# Mutating a helical minibinder against a mycobacterial Rieske protein

The starting design was a 63-residue minibinder that laid two helices across strands and loops of a Rieske (2Fe-2S) domain-containing protein from Mycobacterium.

Target sequence, possibly one domain of the protein: MGWQALCSEHEVIADEVKECTLADGTSVIAVRSTSGEVRVFQGTCPHQQRTLADAYVCEDVLTCSAHMWEFDVHTGEGINGTLSRLAAYPTKVDGDDVFVDTSRVKPVTW

Starting binder: PALDAEGEAEYDRELEEEKRKADAMLEGLSPGERKRLYFEYLRRFRRRLLPRLAAANAARAAS

Computed backbone of the complex, before any changes:
Amino acid sequence: MGWQALCSEHEVIADEVKECTLADGTSVIAVRSTSGEVRVFQGTCPHQQRTLADAYVCEDVLTCSAHMWEFDVHTGEGINGTLSRLAAYPTKVDGDDVFVDTSRVKPVTW
Amino acid sequence: PALDAEGEAEYDRELEEEKRKADAMLEGLSPGERKRLYFEYLRRFRRRLLPRLAAANAARAAS
Repeated sequence: MGWQALCSEHEVIADEVKECTLADGTSVIAVRSTSGEVRVFQGTCPHQQRTLADAYVCEDVLTCSAHMWEFDVHTGEGINGTLSRLAAYPTKVDGDDVFVDTSRVKPVTW
Repeated sequence: PALDAEGEAEYDRELEEEKRKADAMLEGLSPGERKRLYFEYLRRFRRRLLPRLAAANAARAAS
């Protein structure tokens, strides 16, 4: 279990969240930063395990719609009073596809 | 610092009420405008709410 293809890179639209599913069924989200970089994080917010599929992304801040927890799009770290973080998956774009490395990531659940 | 259980419950209650106010206030706008303004409104509300709840949390811990 190493790198797996996640989606086409053109599906990751600036200011939108792209929900994807890993081979094992795990939900993840892909986002594109203002610098154009694609990042992939766990698809559930640590707070009550709410989905991030409908999160709001603006100016490199990702906000969970359920409880307004804010995270940095570059790192997944909590910001603006958020005391938790989103686990980030190592990510690369090769050709037209986004790949993620699932071998070393455990989603944050608190 | 993290909120205690009472603080978390109060946060959820106040936020849910504020979401209802935001929905009513933004009714009739385009979907994109509604999402942007909804987020901006609630983000500002949260920034006011968290310090108040943290102070109450600290007061409970001291008593």

On the binder's first helix, Tyr11 lay against target His67 and hydrogen-bonded to its backbone, Leu15 covered target His67 and Met68, and Lys19 bonded to the backbone of target Ser65 and Ala66.

On the second helix, Lys35 met target Tyr56, Phe39 spanned target Tyr56, Thr63 and Met68, and Leu42 also touched Met68. Binder Arg43 rested on target Glu70, and binder Leu50 on target Gly81. Between them, binder Arg46 lay along target Met68 and hydrogen-bonded to Thr82 and the Met68 and Asn80 backbones.

All structures here, and all verdicts on whether a mutation strengthened, weakened or maintained binding, came from computation rather than experiment. Each candidate was built on the working design, meaning the best so far, and compared with it.

## Leu42Lys

Leu42Lys weakened predicted binding. The leucine had rested against target Met68, and the mutant could not be placed reliably. A charged amine is probably a poor neighbor for that greasy methionine.

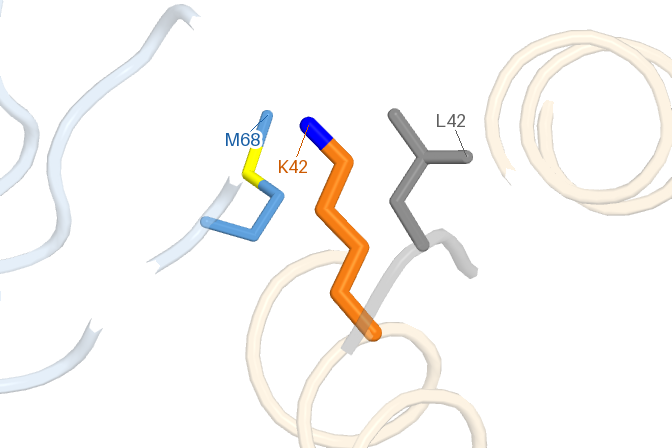
Leu42Lys beside target Met68, with the old side chain gray, the new one orange and the target blue. In every panel, a dashed line is a polar contact in that particular model; a bond that most other predictions lack is treated as absent in the text.

## Leu42Trp/Arg46Ile

With Leu42Trp/Arg46Ile, the design was less likely to bind, by the model. Both original residues had touched target Met68, and no convincing complex emerged without them. Tryptophan may have been too bulky, and isoleucine cannot reproduce arginine's side-chain hydrogen bonds, but their effects were not separated.

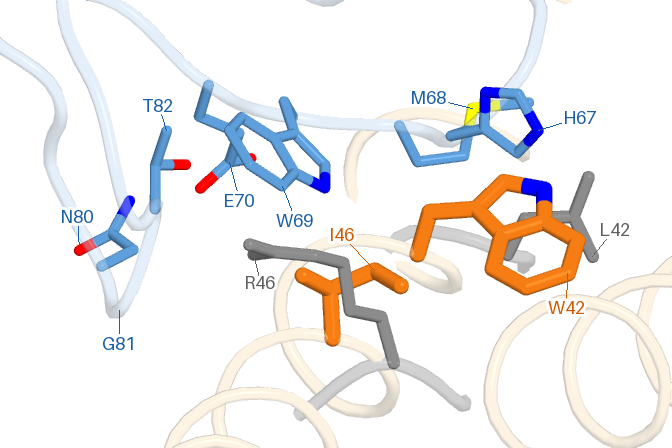
Leu42Trp/Arg46Ile near target Met68, Asn80 and Thr82.

## Asp12Asn

Predicted binding was essentially unchanged by Asp12Asn, so it was not kept. On the first helix, the aspartate had only grazed target Gln48 and His67, and the asparagine grazed His67. The charge apparently mattered little in this arrangement.

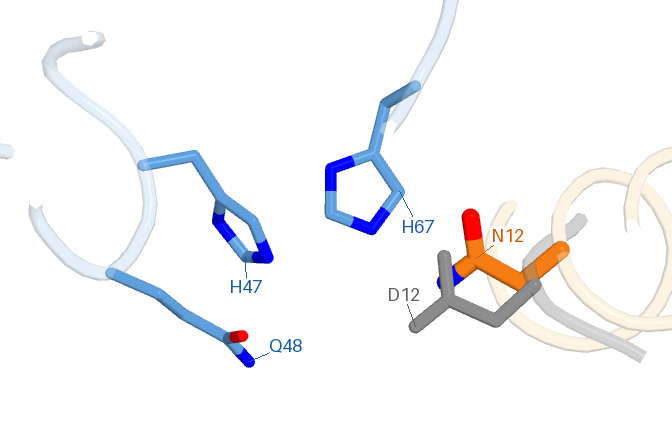
Asp12Asn with target His47, Gln48 and His67.

## Glu16Ala

Glu16Ala made no real difference to predicted binding and was left out. Neither side chain at this first-helix position kept in contact with the target, which plausibly explains the tolerance.

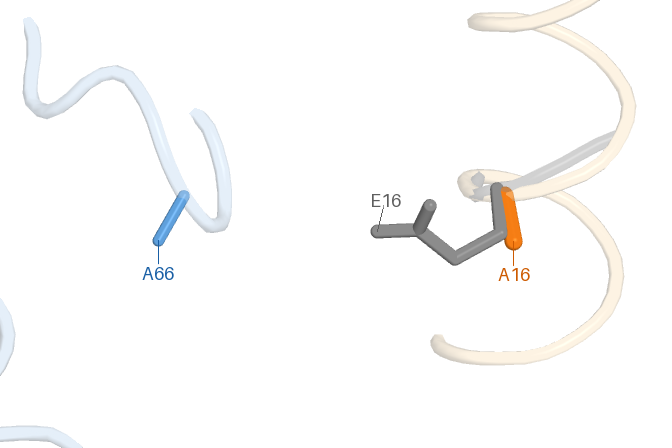
Glu16Ala shown with target Ala66.

## Leu42Phe/Arg47Thr

The model rated Leu42Phe/Arg47Thr about as likely to bind as the working design, which stayed in place. Phenylalanine preserved leucine's contact with target Met68, while threonine gave up arginine's faint contacts with target Glu70 and Asn80.

Elsewhere, binder Tyr11 gained target Trp69 and binder Asp12 engaged target Gln48 and His67, but binder Phe39 lost its hold on target Tyr56, Thr63 and Met68. The gains and losses may have cancelled.

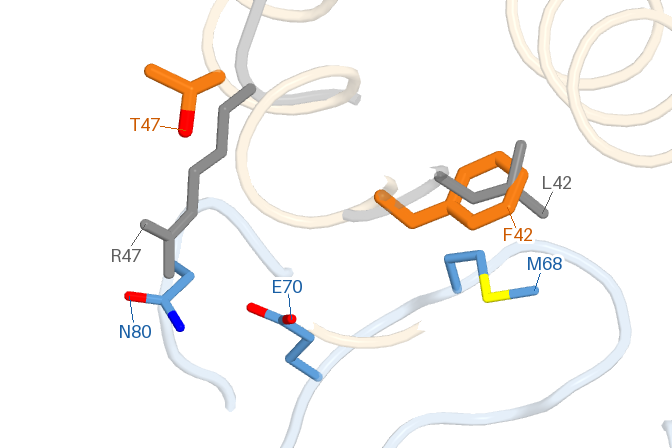
Leu42Phe/Arg47Thr with target Met68, Glu70 and Asn80.

## Arg46Leu

Predicted binding was weaker with Arg46Leu, and its placement was uncertain. Leucine might mimic the nonpolar stretch of arginine beside target Met68, but its side chain cannot bond to the target backbone or Thr82, a likely reason for the loss.

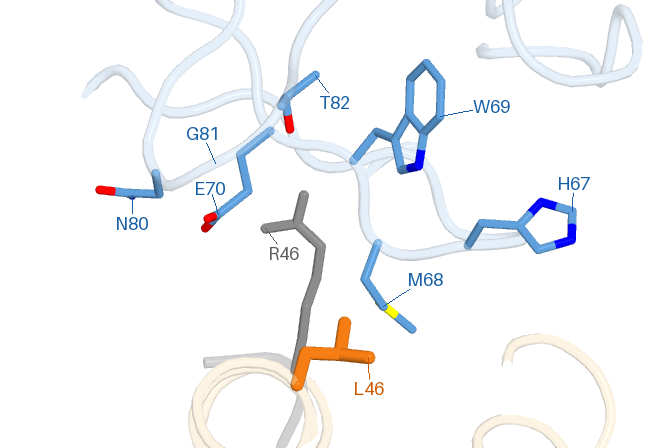
Arg46Leu near target Met68, Asn80 and Thr82.

## Pro51Val

Pro51Val left predicted binding about level and was not adopted. Neither residue had a lasting target contact, although binder Asp12 now leaned on target His67. Removing a proline can regularize a helix, but no clear benefit appeared in the second helix here.

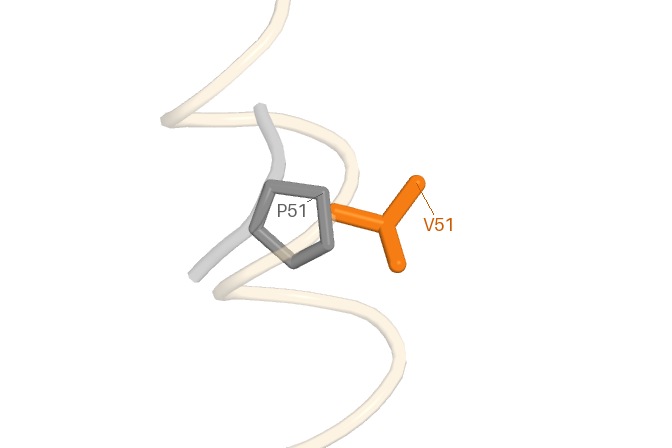
Pro51Val, with no target residue near enough to draw.

## Leu15Gln/Lys35Glu

The Leu15Gln/Lys35Glu candidate was far less likely to bind, by the model, and had no dependable docking arrangement. Glutamine put a polar group where leucine had covered target His67 and Met68. Glutamate reversed the charge beside target Tyr56, near the acidic Asp54. Either or both could have been responsible.

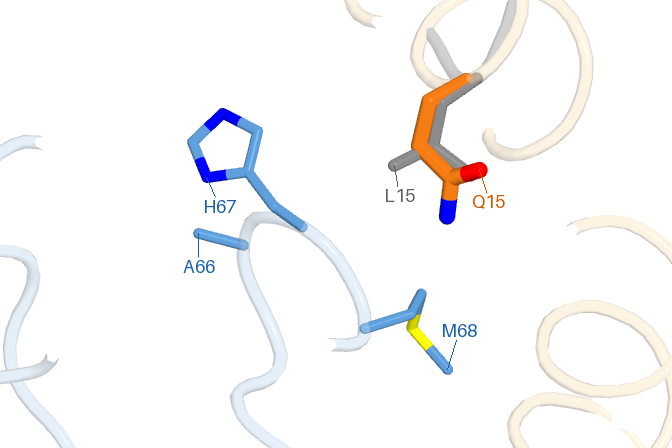
Leu15Gln, overlaid on the earlier design's pose, with target Ala66, His67 and Met68.

## Phe39Leu/Arg46Glu

Phe39Leu/Arg46Glu gave weaker predicted binding, with no trustworthy view of the new contacts. Leucine offers less surface than the ring that had spanned target Tyr56, Thr63 and Met68. Glutamate cannot donate hydrogen bonds as arginine does and might repel target Glu70. The working design was still the starting sequence.

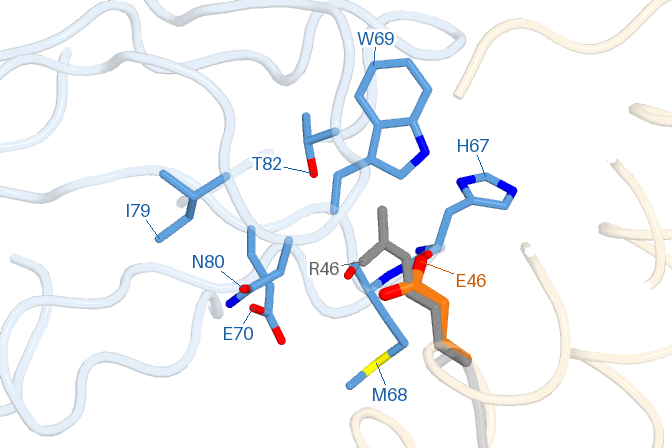
Arg46Glu, overlaid on the earlier design's pose, with target Met68, Glu70 and Asn80.

## Lys35Arg/Arg43Met

Lys35Arg/Arg43Met strengthened predicted binding and became the working design. Where lysine had leaned on target Tyr56, Arg35 hydrogen-bonded to the backbone of target Asp54 and Ala55, a job suited to its broad guanidinium group. Binder Met43 retained contact with target Glu70 and added Thr63.

Binder Arg46 also gained a salt bridge to target Glu70, while binder Tyr11 and Arg47 settled against target Trp69 and Asn80, respectively. Removing Arg43 may have freed Glu70 for that bridge, but neither mutation was tested alone.

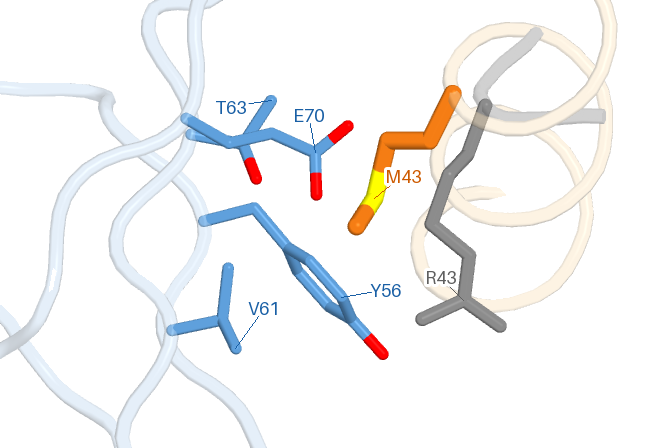
Arg43Met with target Tyr56, Val61, Thr63 and Glu70.

## Phe39Val

Against the new working design, Phe39Val made predicted binding far weaker. The phenylalanine had covered target Tyr56, Thr63, Ser65 and Met68. Valine is probably too short to fill that patch and is also less comfortable in a helix. The mutant found no well-defined position.

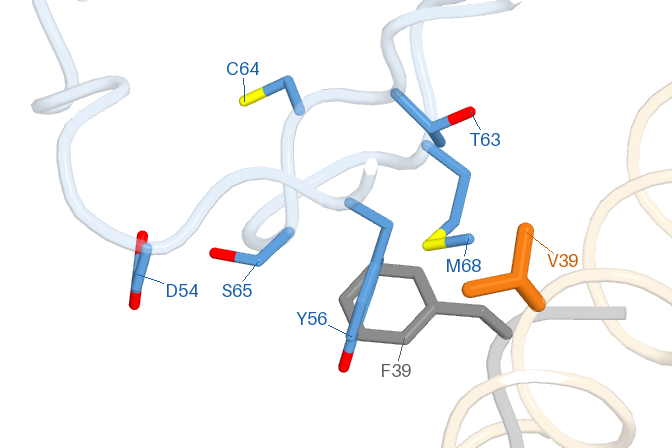
Phe39Val among target Tyr56, Thr63, Ser65 and Met68.

## Lys19Leu/Arg36Glu

The model judged Lys19Leu/Arg36Glu much less likely to bind and could not dock it with confidence. Leucine lacks the amine that had bonded to the backbone of target Ser65 and Ala66. Binder Arg36 had only brushed target Tyr56, but reversing its charge could also have contributed.

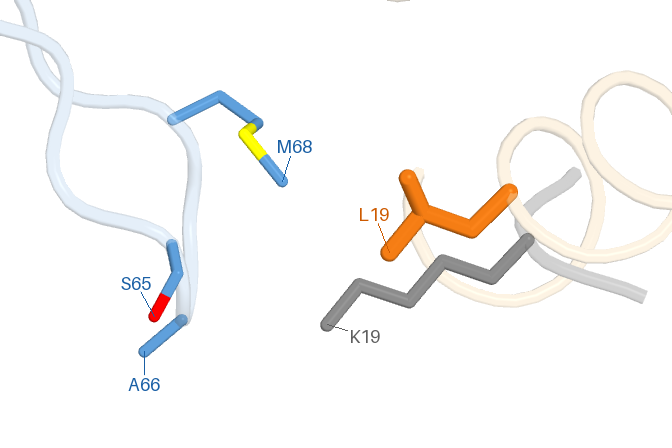
Lys19Leu beside target Ser65, Ala66 and Met68.

## Arg35His

Predicted binding became much weaker with Arg35His. Histidine lay against target Tyr56 but lost arginine's bonds to the Asp54 and Ala55 backbone. This single mutation suggests that reaching that backbone was worth more than contact with the tyrosine alone.

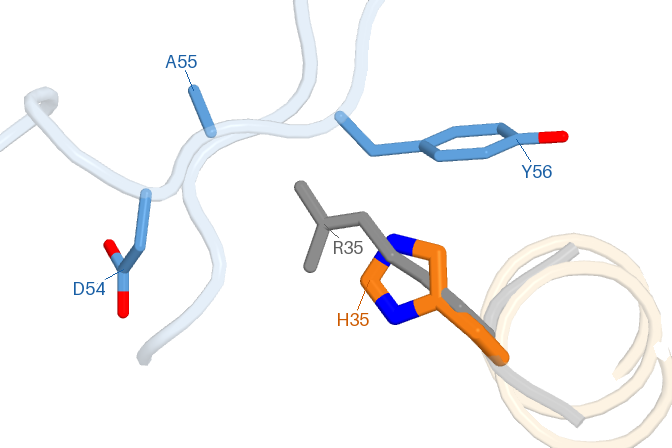
Arg35His with target Asp54, Ala55 and Tyr56.

## Arg36Lys/Leu50Lys

Arg36Lys/Leu50Lys weakened predicted binding by a large margin. Binder position 36 skimmed target Tyr56 both before and after. Binder Leu50 had rested on target Trp69 and Gly81, whereas Lys50 held no steady contact, and binder Tyr11 lost Trp69 too. The contacts point toward position 50, though the pairing prevents a firm assignment.

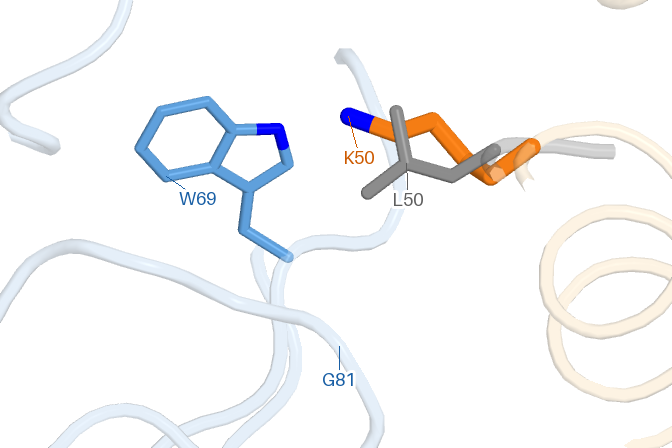
Leu50Lys near target Trp69 and Gly81.

## Phe39Leu/Arg46His

By the model, Phe39Leu/Arg46His was far less likely to bind, and its pose remained unresolved. It shrank the side chain covering target Tyr56 and Met68 and removed the arginine linked to target Glu70 and the Met68 and Asn80 backbones. Either loss might have sufficed.

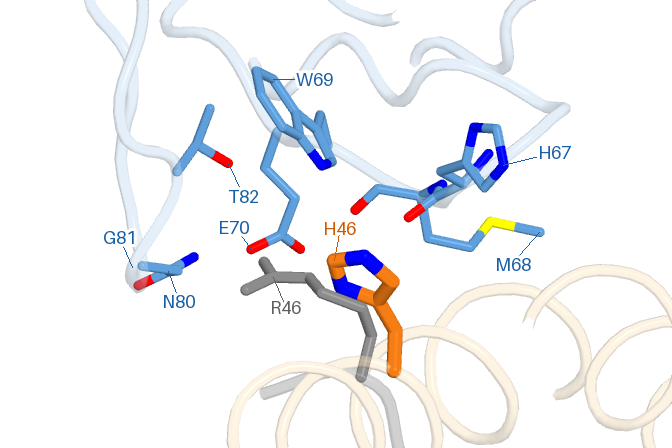
Arg46His with target Met68, Trp69, Glu70 and Asn80.

## Arg46Ile

Arg46Ile alone produced far weaker predicted binding and no reliable complex. Isoleucine could replace neither arginine's bonds to the target backbone nor its salt bridge to target Glu70. As with leucine, a purely nonpolar side chain seemed unsuited to this site.

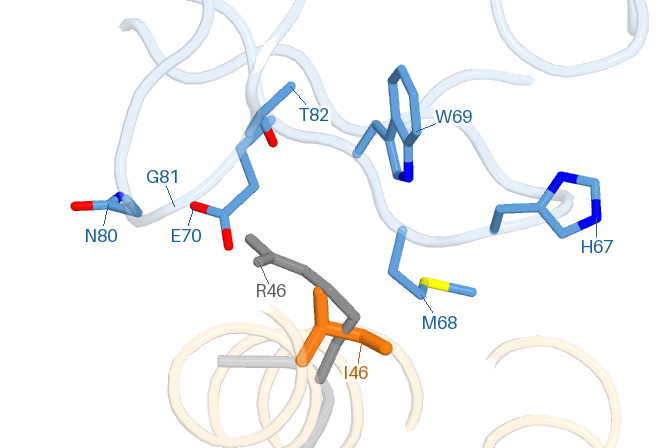
Arg46Ile near target Met68, Glu70 and Asn80.

## Arg46Asn

Arg46Asn produced far stronger predicted binding and was kept. Asparagine gave up arginine's bonds to target Met68, Asn80 and Glu70, but stayed against Met68 and hydrogen-bonded to the backbone of target His67.

The first helix's contacts changed as well: binder Glu8 engaged target His47 and Gln48, and binder Tyr11 traded its packing on target Trp69 for His47. A compact, neutral amide may have satisfied the target backbone while letting that helix sit better. Polarity alone may not be enough, since the glutamate and histidine candidates fared poorly, although both also carried Phe39Leu.

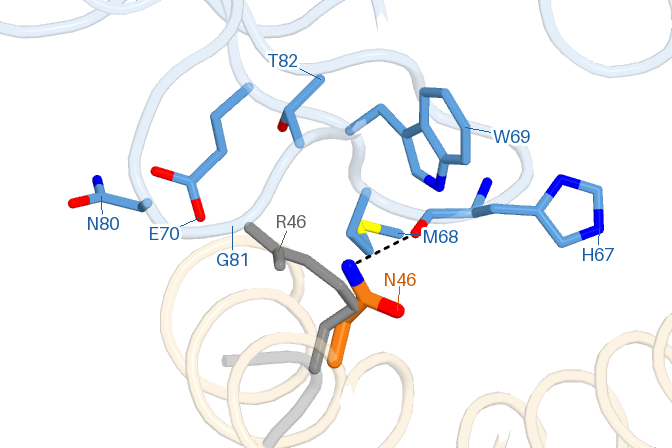
Arg46Asn with target His67, Met68, Glu70 and Asn80.

## The resulting design

The best design overall carried Lys35Arg/Arg43Met/Arg46Asn. Its predicted binding was far stronger than the start's, and its interface was modelled with confidence.

Final binder: PALDAEGEAEYDRELEEEKRKADAMLEGLSPGERRRLYFEYLMRFNRRLLPRLAAANAARAAS

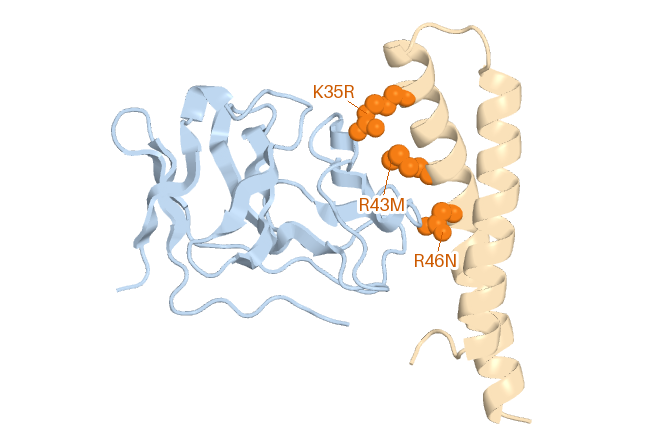
The final complex, with the target pale blue, the binder pale orange and the Lys35Arg/Arg43Met/Arg46Asn side chains as orange spheres.

## What this target wants from a binder

The predictions favor nonpolar cover around target Met68. That means a large ring like phenylalanine at binder position 39, leucine or possibly phenylalanine at 42, and methionine at 43, which was tested only alongside Arg35. On the flanks, binder Leu15 covered target His67, and binder Leu50 met target Trp69 and Leu83.

They also favor side chains that hydrogen-bond to the target's backbone: binder Tyr11 and Asn46 to His67, Lys19 to Ser65 and Ala66, and Arg35 to Asp54 and Ala55. Length appears to matter, with a long donor preferred at 35 and a short amide at 46. At the final interface's edges, binder Glu8 and Asp12 bonded to target Gln48, and binder Arg47 paired with target Glu70.

The clearest things to avoid in the binder are valine at 39, lysine at 42, histidine at 35, and leucine or isoleucine at 46. Paired mutations add less certain warnings against polar residues at 15 and 50, acids at 35, 36 and 46, and losing Lys19. The mutations tried at 12, 16 and 51 barely moved the predictions.